The target was a pyridoxamine 5'-phosphate oxidase family protein from Chloroflexota, possibly a single domain of the full protein. Its binding site ran across strands with exposed nonpolar side chains and onto neighboring helices and loops rich in arginine.

Target sequence: MTAGETAVSAGDRRVREALRRAMIARIATVTPGGWPLIMPLYFVVLDGHVYMNNAATSPTVKNIVAHPRALVVLQLREGEVVRVRGAARYLRDDDTRRRVVRATLPKYVLRPRALWFMLRNLRRVSMRGRYVGERPDTGMIEVTPDSYSVGPV

Starting binder, an 88-residue minibinder: MFKSLEDFLEDPFFNFNQGDPEDDTGVSVKTWREVNKEMRKIMSKYPPLSELSPELLREVIKEAKKKLKKKYKKPLKIYLQILKDMAN

All structures and outcomes here were computed, so every statement about binding is a prediction and not a measurement. Mutations were always in the binder, and the residues they contacted were the target's. Each candidate was built on the running best, initially the starting binder, and compared with it.

The first candidate had arginine in place of Asn15, a first-helix residue that grazed target Arg130 and Tyr131. Predicted binding was about the same. The arginine rested against Val125 but also came near the positive charge of Arg130, and these effects may have canceled. The mutation was not kept.

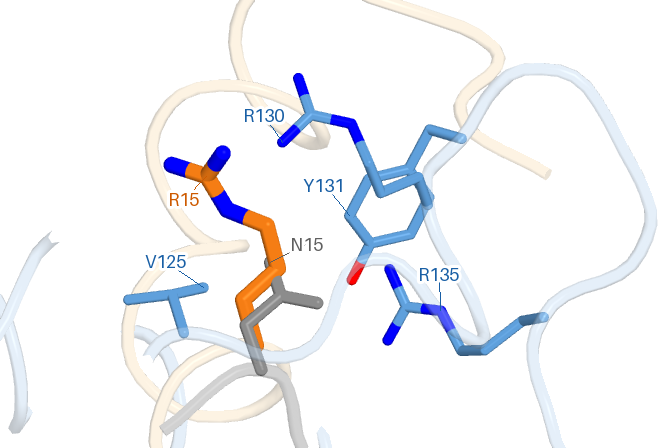
Arginine in place of Asn15 near target Val125, Arg130 and Tyr131, with the old side chain gray, the new one orange and target residues blue. Throughout, dashed lines are the polar contacts of just the one model drawn; the discussion ignores those that don't recur across predictions.

Next came glutamate in place of Asp7, which had no consistent target contact from the first helix. Computed binding held level. Glutamate also found no partner, so the same charge on a longer side chain probably made little difference.

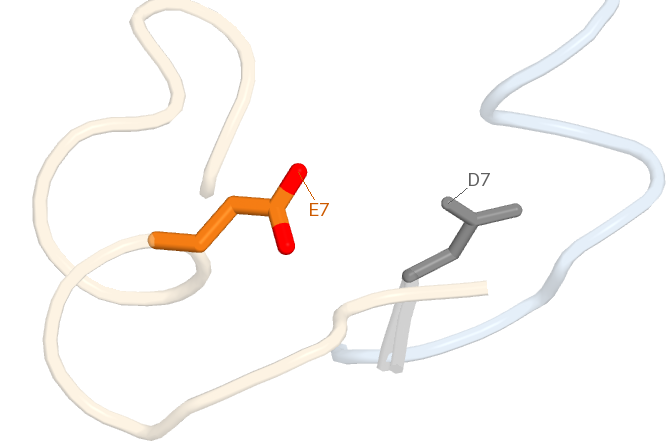
Glutamate in place of Asp7, with the old binder overlaid on the new pose and no target residue close enough to draw.

Another candidate combined tryptophan in place of Asn17, tryptophan in place of Asp20 and methionine in place of Val29. Asn17, in the first helix, had touched target Leu41 and Tyr42 and hydrogen-bonded to the backbone of Tyr42 and Asn53. Asp20, in the following loop, had a salt bridge with Arg124, and Val29, in the second helix, lay against Pro40.

The set was predicted to weaken binding and was dropped. Both tryptophans packed against target Tyr42 and the methionine added Met39, but the Asn17 hydrogen bonds disappeared, as did the salt bridges from binder positions 20 and 22 to Arg124. Bulk may have been a poor trade for these polar contacts, though no mutation could be singled out.

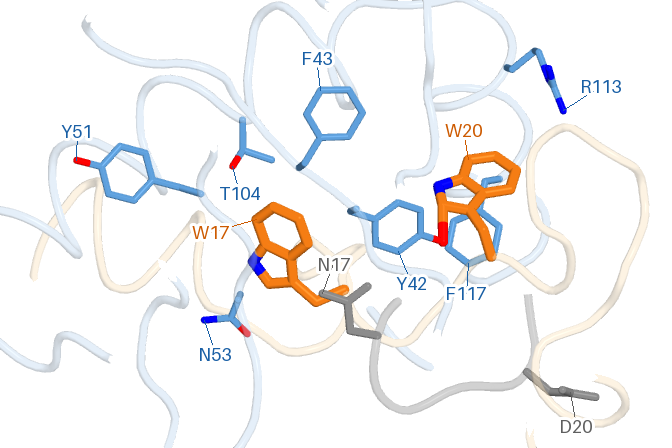
Tryptophans in place of Asn17 and Asp20, with target Tyr42, Phe43, Asn53 and Phe117.

Leucine in place of Trp32 was then tried with proline in place of Leu49 and glutamate in place of Tyr79. From the second helix, Trp32 had covered target Arg26, Ile38 and Pro40. Leu49, in a loop, had touched Gly34 and Trp35 and shared a backbone hydrogen bond with Gly33. Tyr79, in the fourth helix, had lain on Ile38 and Pro36, hydrogen-bonding to the latter's backbone.

Predicted binding barely moved, and the running best stayed. The binder shifted, the leucine lost Ile38, and the proline, which has no backbone amide hydrogen, lost the bond to Gly33. The glutamate gave up tyrosine's contacts for a salt bridge with Arg26, which may have compensated.

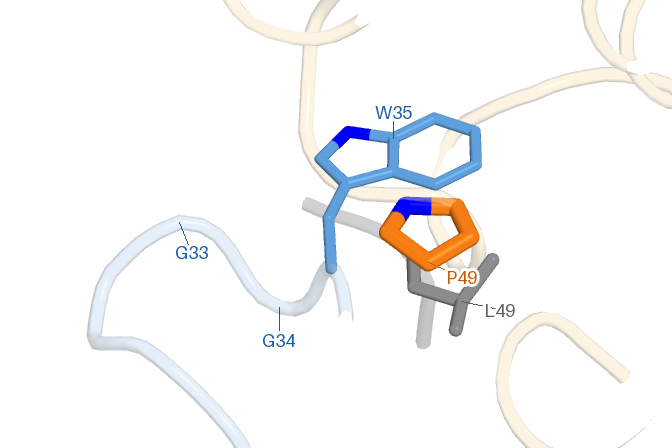
Proline in place of Leu49 beside target Gly33, Gly34 and Trp35.

The next candidate carried tryptophan in place of Phe8, phenylalanine in place of Arg33 and tryptophan in place of Ile82. Phe8 had no regular partner, Arg33 touched target Met39, and Ile82, in the fourth helix, sat among Ala28, Pro36, Ile38 and Leu71.

Computed binding went down sharply, and all three were discarded. Trp8 reached target Met127, the other two kept their predecessors' partners, and binder Asn17 lost Leu41 and Asn53. Tryptophan may have crowded the hydrophobic patch around position 82, but the contacts did not explain so large a drop.

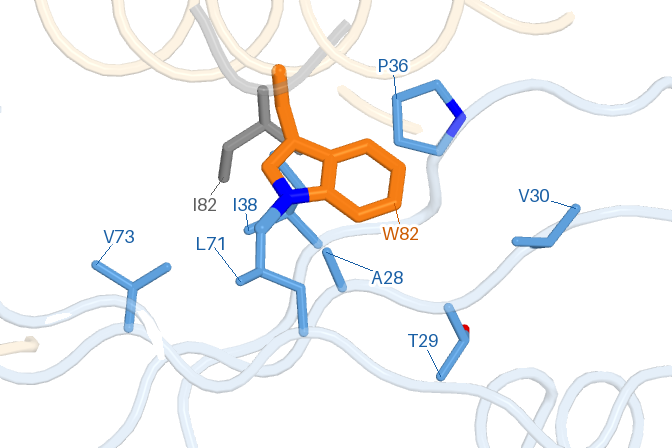
Tryptophan in place of Ile82 among target Ala28, Pro36, Ile38 and Leu71.

Glutamine in place of Glu10 altered a first-helix residue that formed a salt bridge with target Arg135. The mutation was predicted to leave binding much as it was. The neutral glutamine only skimmed Val101 and Arg135, suggesting that this charge pair had contributed little.

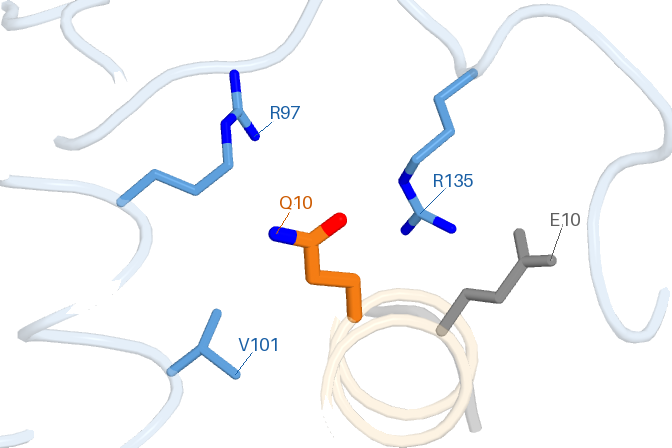
Glutamine in place of Glu10 near target Arg97, Val101 and Arg135.

Asparagine in place of Asp24, glutamine in place of Leu83 and leucine in place of Met86 came together. Asp24, in the loop, had touched target Gln75 and hydrogen-bonded to the backbone of Met23. In the fourth helix, Leu83 and Met86 both met Pro36, and Met86 also met Val30.

There was no appreciable change in predicted binding, and none was retained. The asparagine lost its hydrogen bond, the glutamine added Trp35, and the leucine exchanged Val30 for Leu71. As the binder moved, its Asp20 lost Arg124 while its Asp11 bonded to Asn53, so gains and losses plausibly balanced.

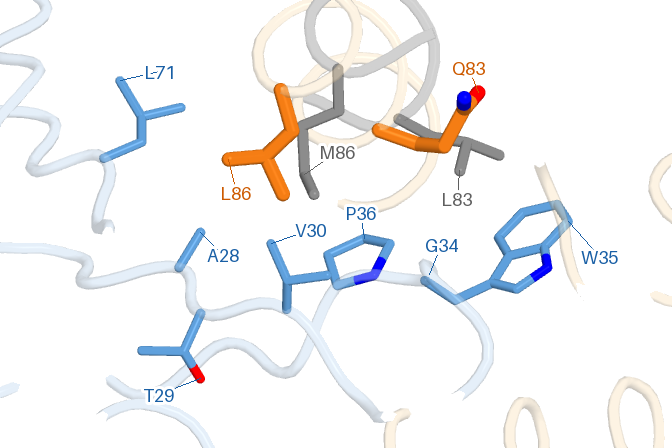
Leucine in place of Met86 and glutamine in place of Leu83, with target Val30, Trp35, Pro36 and Leu71.

Histidine in place of Pro21 changed a loop residue that lay against target Tyr42 and Asn121. This was predicted to strengthen binding, and the candidate became the running best. Histidine kept both partners and added a hydrogen bond to the backbone of Pro40. A larger, mostly uncharged side chain may have fitted this spot better than proline, with or without help from that bond.

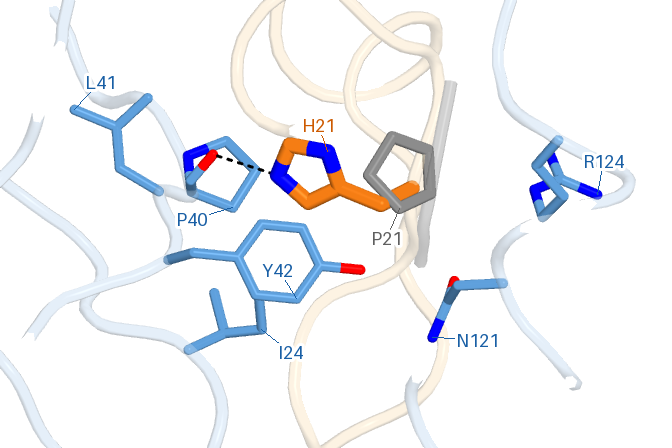
Histidine in place of Pro21 among target Pro40, Tyr42 and Asn121.

On that design came glutamate in place of His21, phenylalanine in place of Trp32 and tyrosine in place of Asn36. His21 had the contacts just described, and Trp32 now covered target Ile38 and Pro40. Asn36, in the second helix, touched Leu37 and hydrogen-bonded to the backbone of Ile38.

Predicted binding was far weaker, so the running best stood. Glutamate scarcely reached the target, phenylalanine held only Ile38, and tyrosine packed against Thr31, Pro36 and Leu37 without the hydrogen bond. The binder shifted, and its Asn17 lost the bond to Tyr42. Losing several links to the target backbone at once was a plausible cause, though the mutations could not be separated.

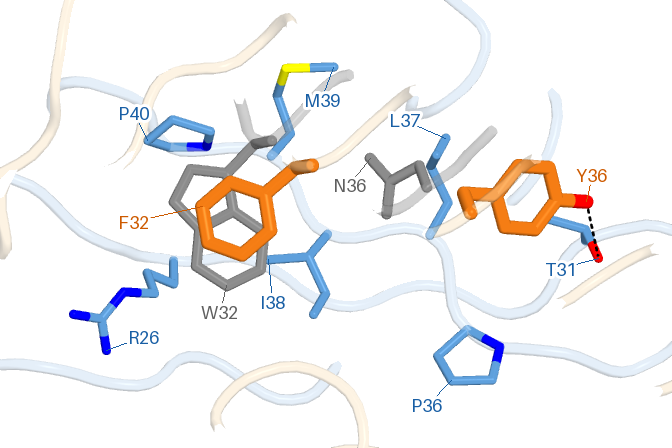
Tyrosine in place of Asn36 and phenylalanine in place of Trp32, with target Pro36, Leu37, Ile38 and Pro40.

A further candidate had phenylalanine in place of Leu9 and tryptophans in place of Asp24 and Thr25. Leu9 had touched target Val101. The two loop residues both met Gln75, with Asp24 hydrogen-bonded to the backbone of Met23 and Ile24, and Thr25 to Arg26.

Computed binding stayed about level, and the set was left behind. Phe9 added target Leu105, Trp24 spread from Ile24 to Gln75, and Trp25 reached Val153. The extra packing may only have repaid the lost hydrogen bonds.

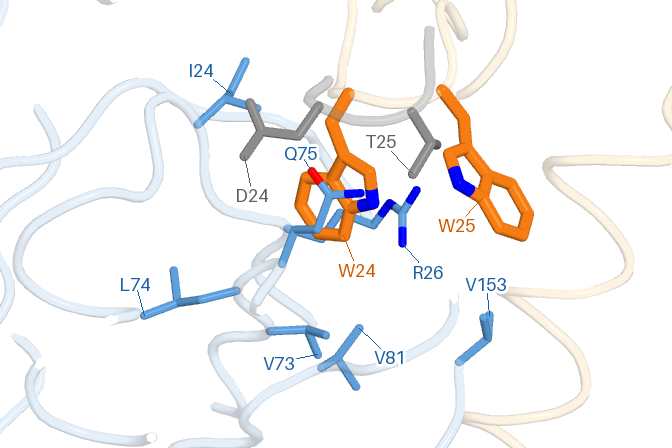
Tryptophans in place of Asp24 and Thr25, with target Ile24, Arg26, Gln75 and Val153.

Isoleucine in place of Trp32, which covered target Ile38 and Pro40, was tried alone. It was predicted neither to stabilize nor to destabilize the complex and was not adopted. Isoleucine reached both partners, so a smaller hydrophobic side chain apparently sufficed.

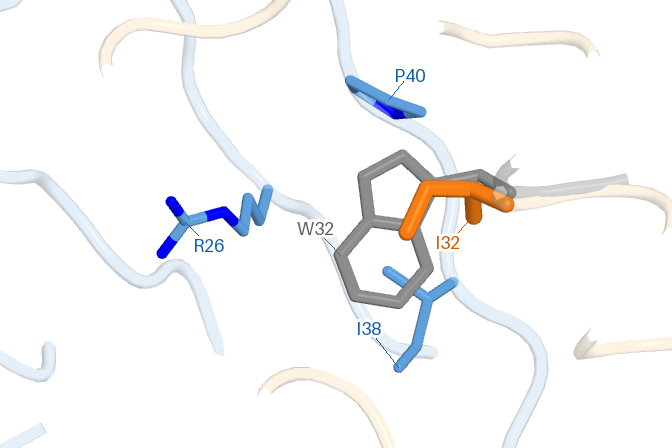
Isoleucine in place of Trp32 near target Arg26, Ile38 and Pro40.

Then came threonine in place of Glu6, asparagine in place of Asp20 and isoleucine in place of Met43. Glu6 had brushed target Arg98, Asp20 held Arg124 through a salt bridge and backbone hydrogen bonds, and Met43 lay on Trp35. Predicted binding was essentially unchanged, as was the running best. Threonine met Val101, isoleucine kept Trp35, and asparagine retained just a backbone-to-backbone bond with Arg124, hinting that the charge at position 20 was dispensable.

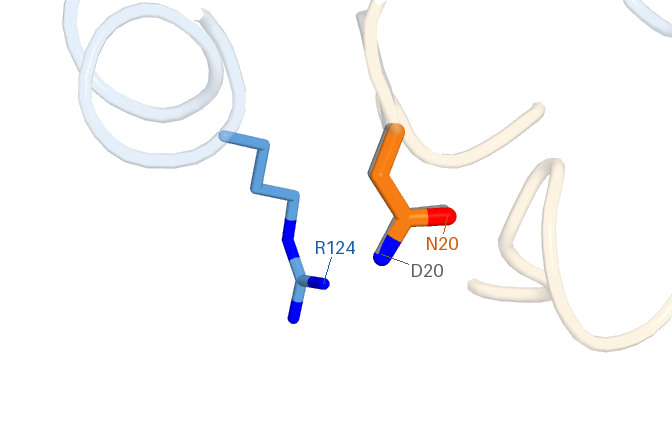
Asparagine in place of Asp20 beside target Arg124.

Histidine in place of Thr25 replaced a loop residue that bonded to target Arg26 and touched Gln75. Computed binding went neither up nor down to any real degree. Histidine hydrogen-bonded to Gln75 instead, and binder Asp23 lost its salt bridge with Arg26. The loop seemed able to exchange polar partners at little cost.

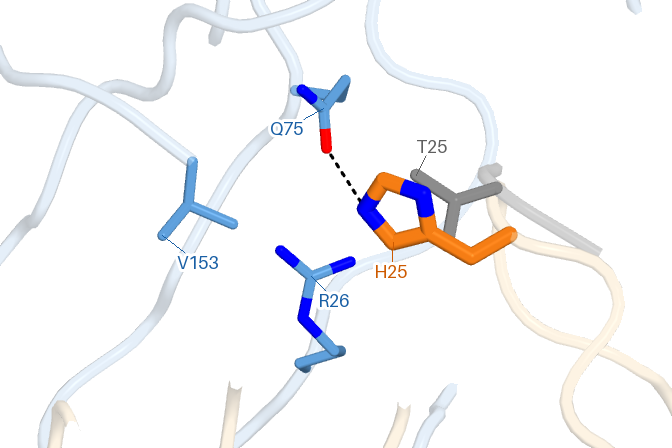
Histidine in place of Thr25 near target Arg26, Gln75 and Val153.

Valine in place of Pro12 was combined with alanine in place of Val29 and isoleucine in place of Trp32. Pro12, in the first helix, had no lasting target contact, Val29 lay on target Pro40, and Trp32 covered Ile38 and Pro40.

The set was predicted to stabilize the complex, and all three mutations joined His21 in the running best. Valine grazed target Met118 and Arg130, alanine just reached Pro40, and isoleucine kept tryptophan's partners. Elsewhere, binder Glu6 gained contact with Arg102, and Glu10 with Arg97 and Arg135. Removing a helix-disrupting proline or trimming the second helix may have let the binder settle closer. Ile32 alone had made no difference, so the gain probably needed at least one of the other mutations.

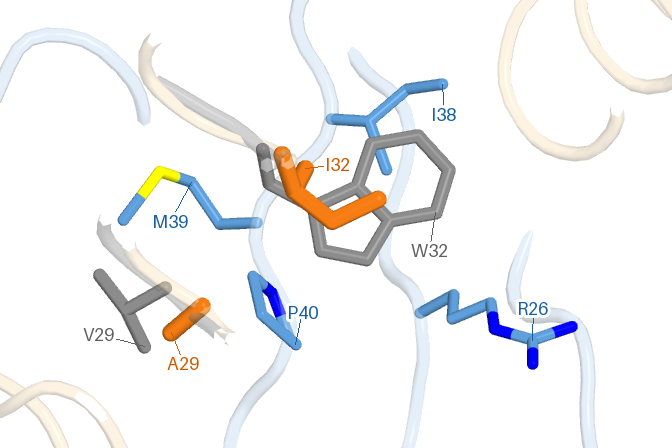
Isoleucine in place of Trp32 and alanine in place of Val29, with target Ile38, Met39 and Pro40.

Isoleucine in place of Glu22 followed. This loop glutamate had a salt bridge with target Arg124, and its backbone bonded to Asn121. Predicted binding was comparable, and glutamate stayed. Isoleucine preserved the backbone bond and still lay against Arg124, so the charge appeared to matter little.

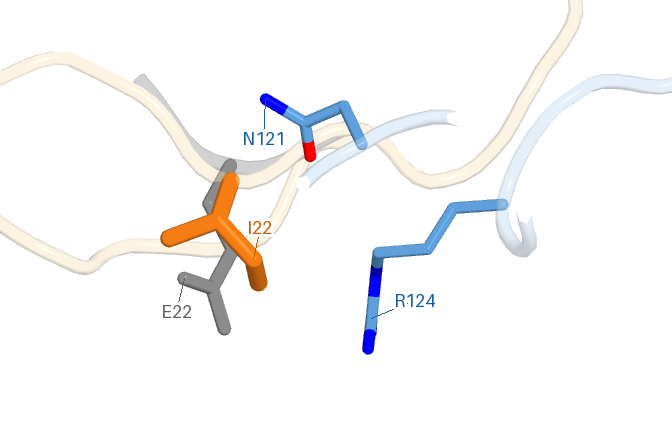
Isoleucine in place of Glu22 beside target Asn121 and Arg124.

Another candidate had glutamine in place of Glu6, which by now touched target Val101 and formed a salt bridge with Arg102. Computed binding showed no real change, and the mutation was set aside. Glutamine kept Val101 and hydrogen-bonded to the backbone of Arg98, perhaps making up for the salt bridge.

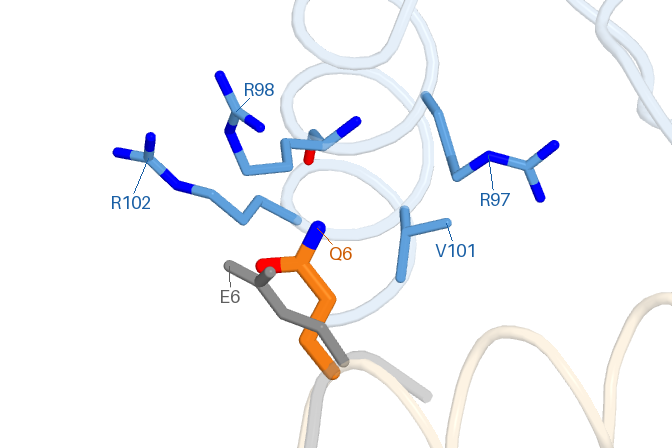
Glutamine in place of Glu6 near target Arg98, Val101 and Arg102.

Isoleucine in place of His21 changed the residue that touched target Ile24, Tyr42 and Asn121 and bonded to the backbone of Pro40. Predicted binding remained about the same, and histidine was retained. Isoleucine packed against Tyr42 and Asn121 without the hydrogen bond, suggesting that filling this space mattered more than the bond did.

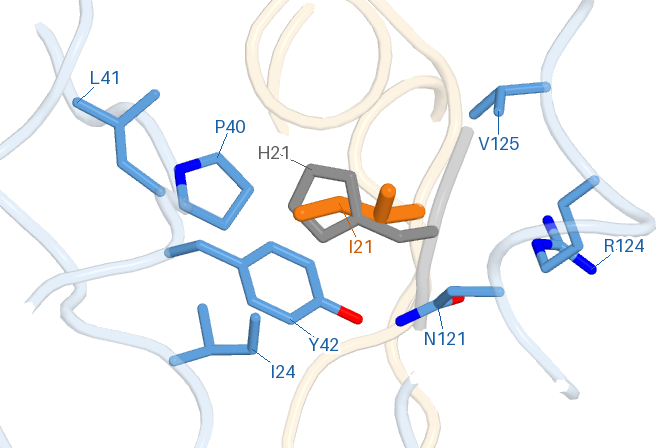
Isoleucine in place of His21 among target Ile24, Pro40, Tyr42 and Asn121.

The best design overall had valine in place of Pro12, histidine in place of Pro21, alanine in place of Val29 and isoleucine in place of Trp32. Its predicted binding was stronger than the starting binder's, and its interface was modeled with confidence.

Final sequence: MFKSLEDFLEDVFFNFNQGDHEDDTGVSAKTIREVNKEMRKIMSKYPPLSELSPELLREVIKEAKKKLKKKYKKPLKIYLQILKDMAN

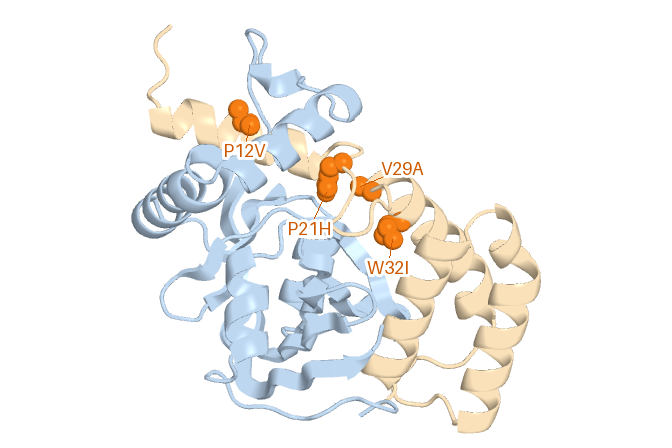
The whole final complex, with the target pale blue, the binder pale orange and the side chains that differ from the start as orange spheres.

Overall, the predictions favored hydrophobic packing supported by hydrogen bonds to the target backbone. Binder Phe13 and Phe16, never mutated, covered target Tyr42 and Met118. Binder Ile32, Tyr79, Ile82 and Met86 covered the strand surface around Pro36, Ile38 and Pro40. Binder Asn17 and Asn36 bonded to the target backbone, and both are probably worth keeping, although each was replaced only alongside other mutations.

Position 21 did best with histidine or isoleucine against target Tyr42 and Asn121. Isoleucine was enough at position 32, and was favored in combination with valine at 12 and alanine at 29. Acidic residues at binder positions 6, 10, 20 and 22 complemented the target's arginines, but each could be neutralized in some candidate with little predicted cost.

The predictions argued against added bulk for its own sake. Every candidate with weaker predicted binding put a large aromatic residue at position 17, 36 or 82 among its mutations, and one also put glutamate at 21. Tryptophans at loop positions 24 and 25 were tolerated but brought no computed gain.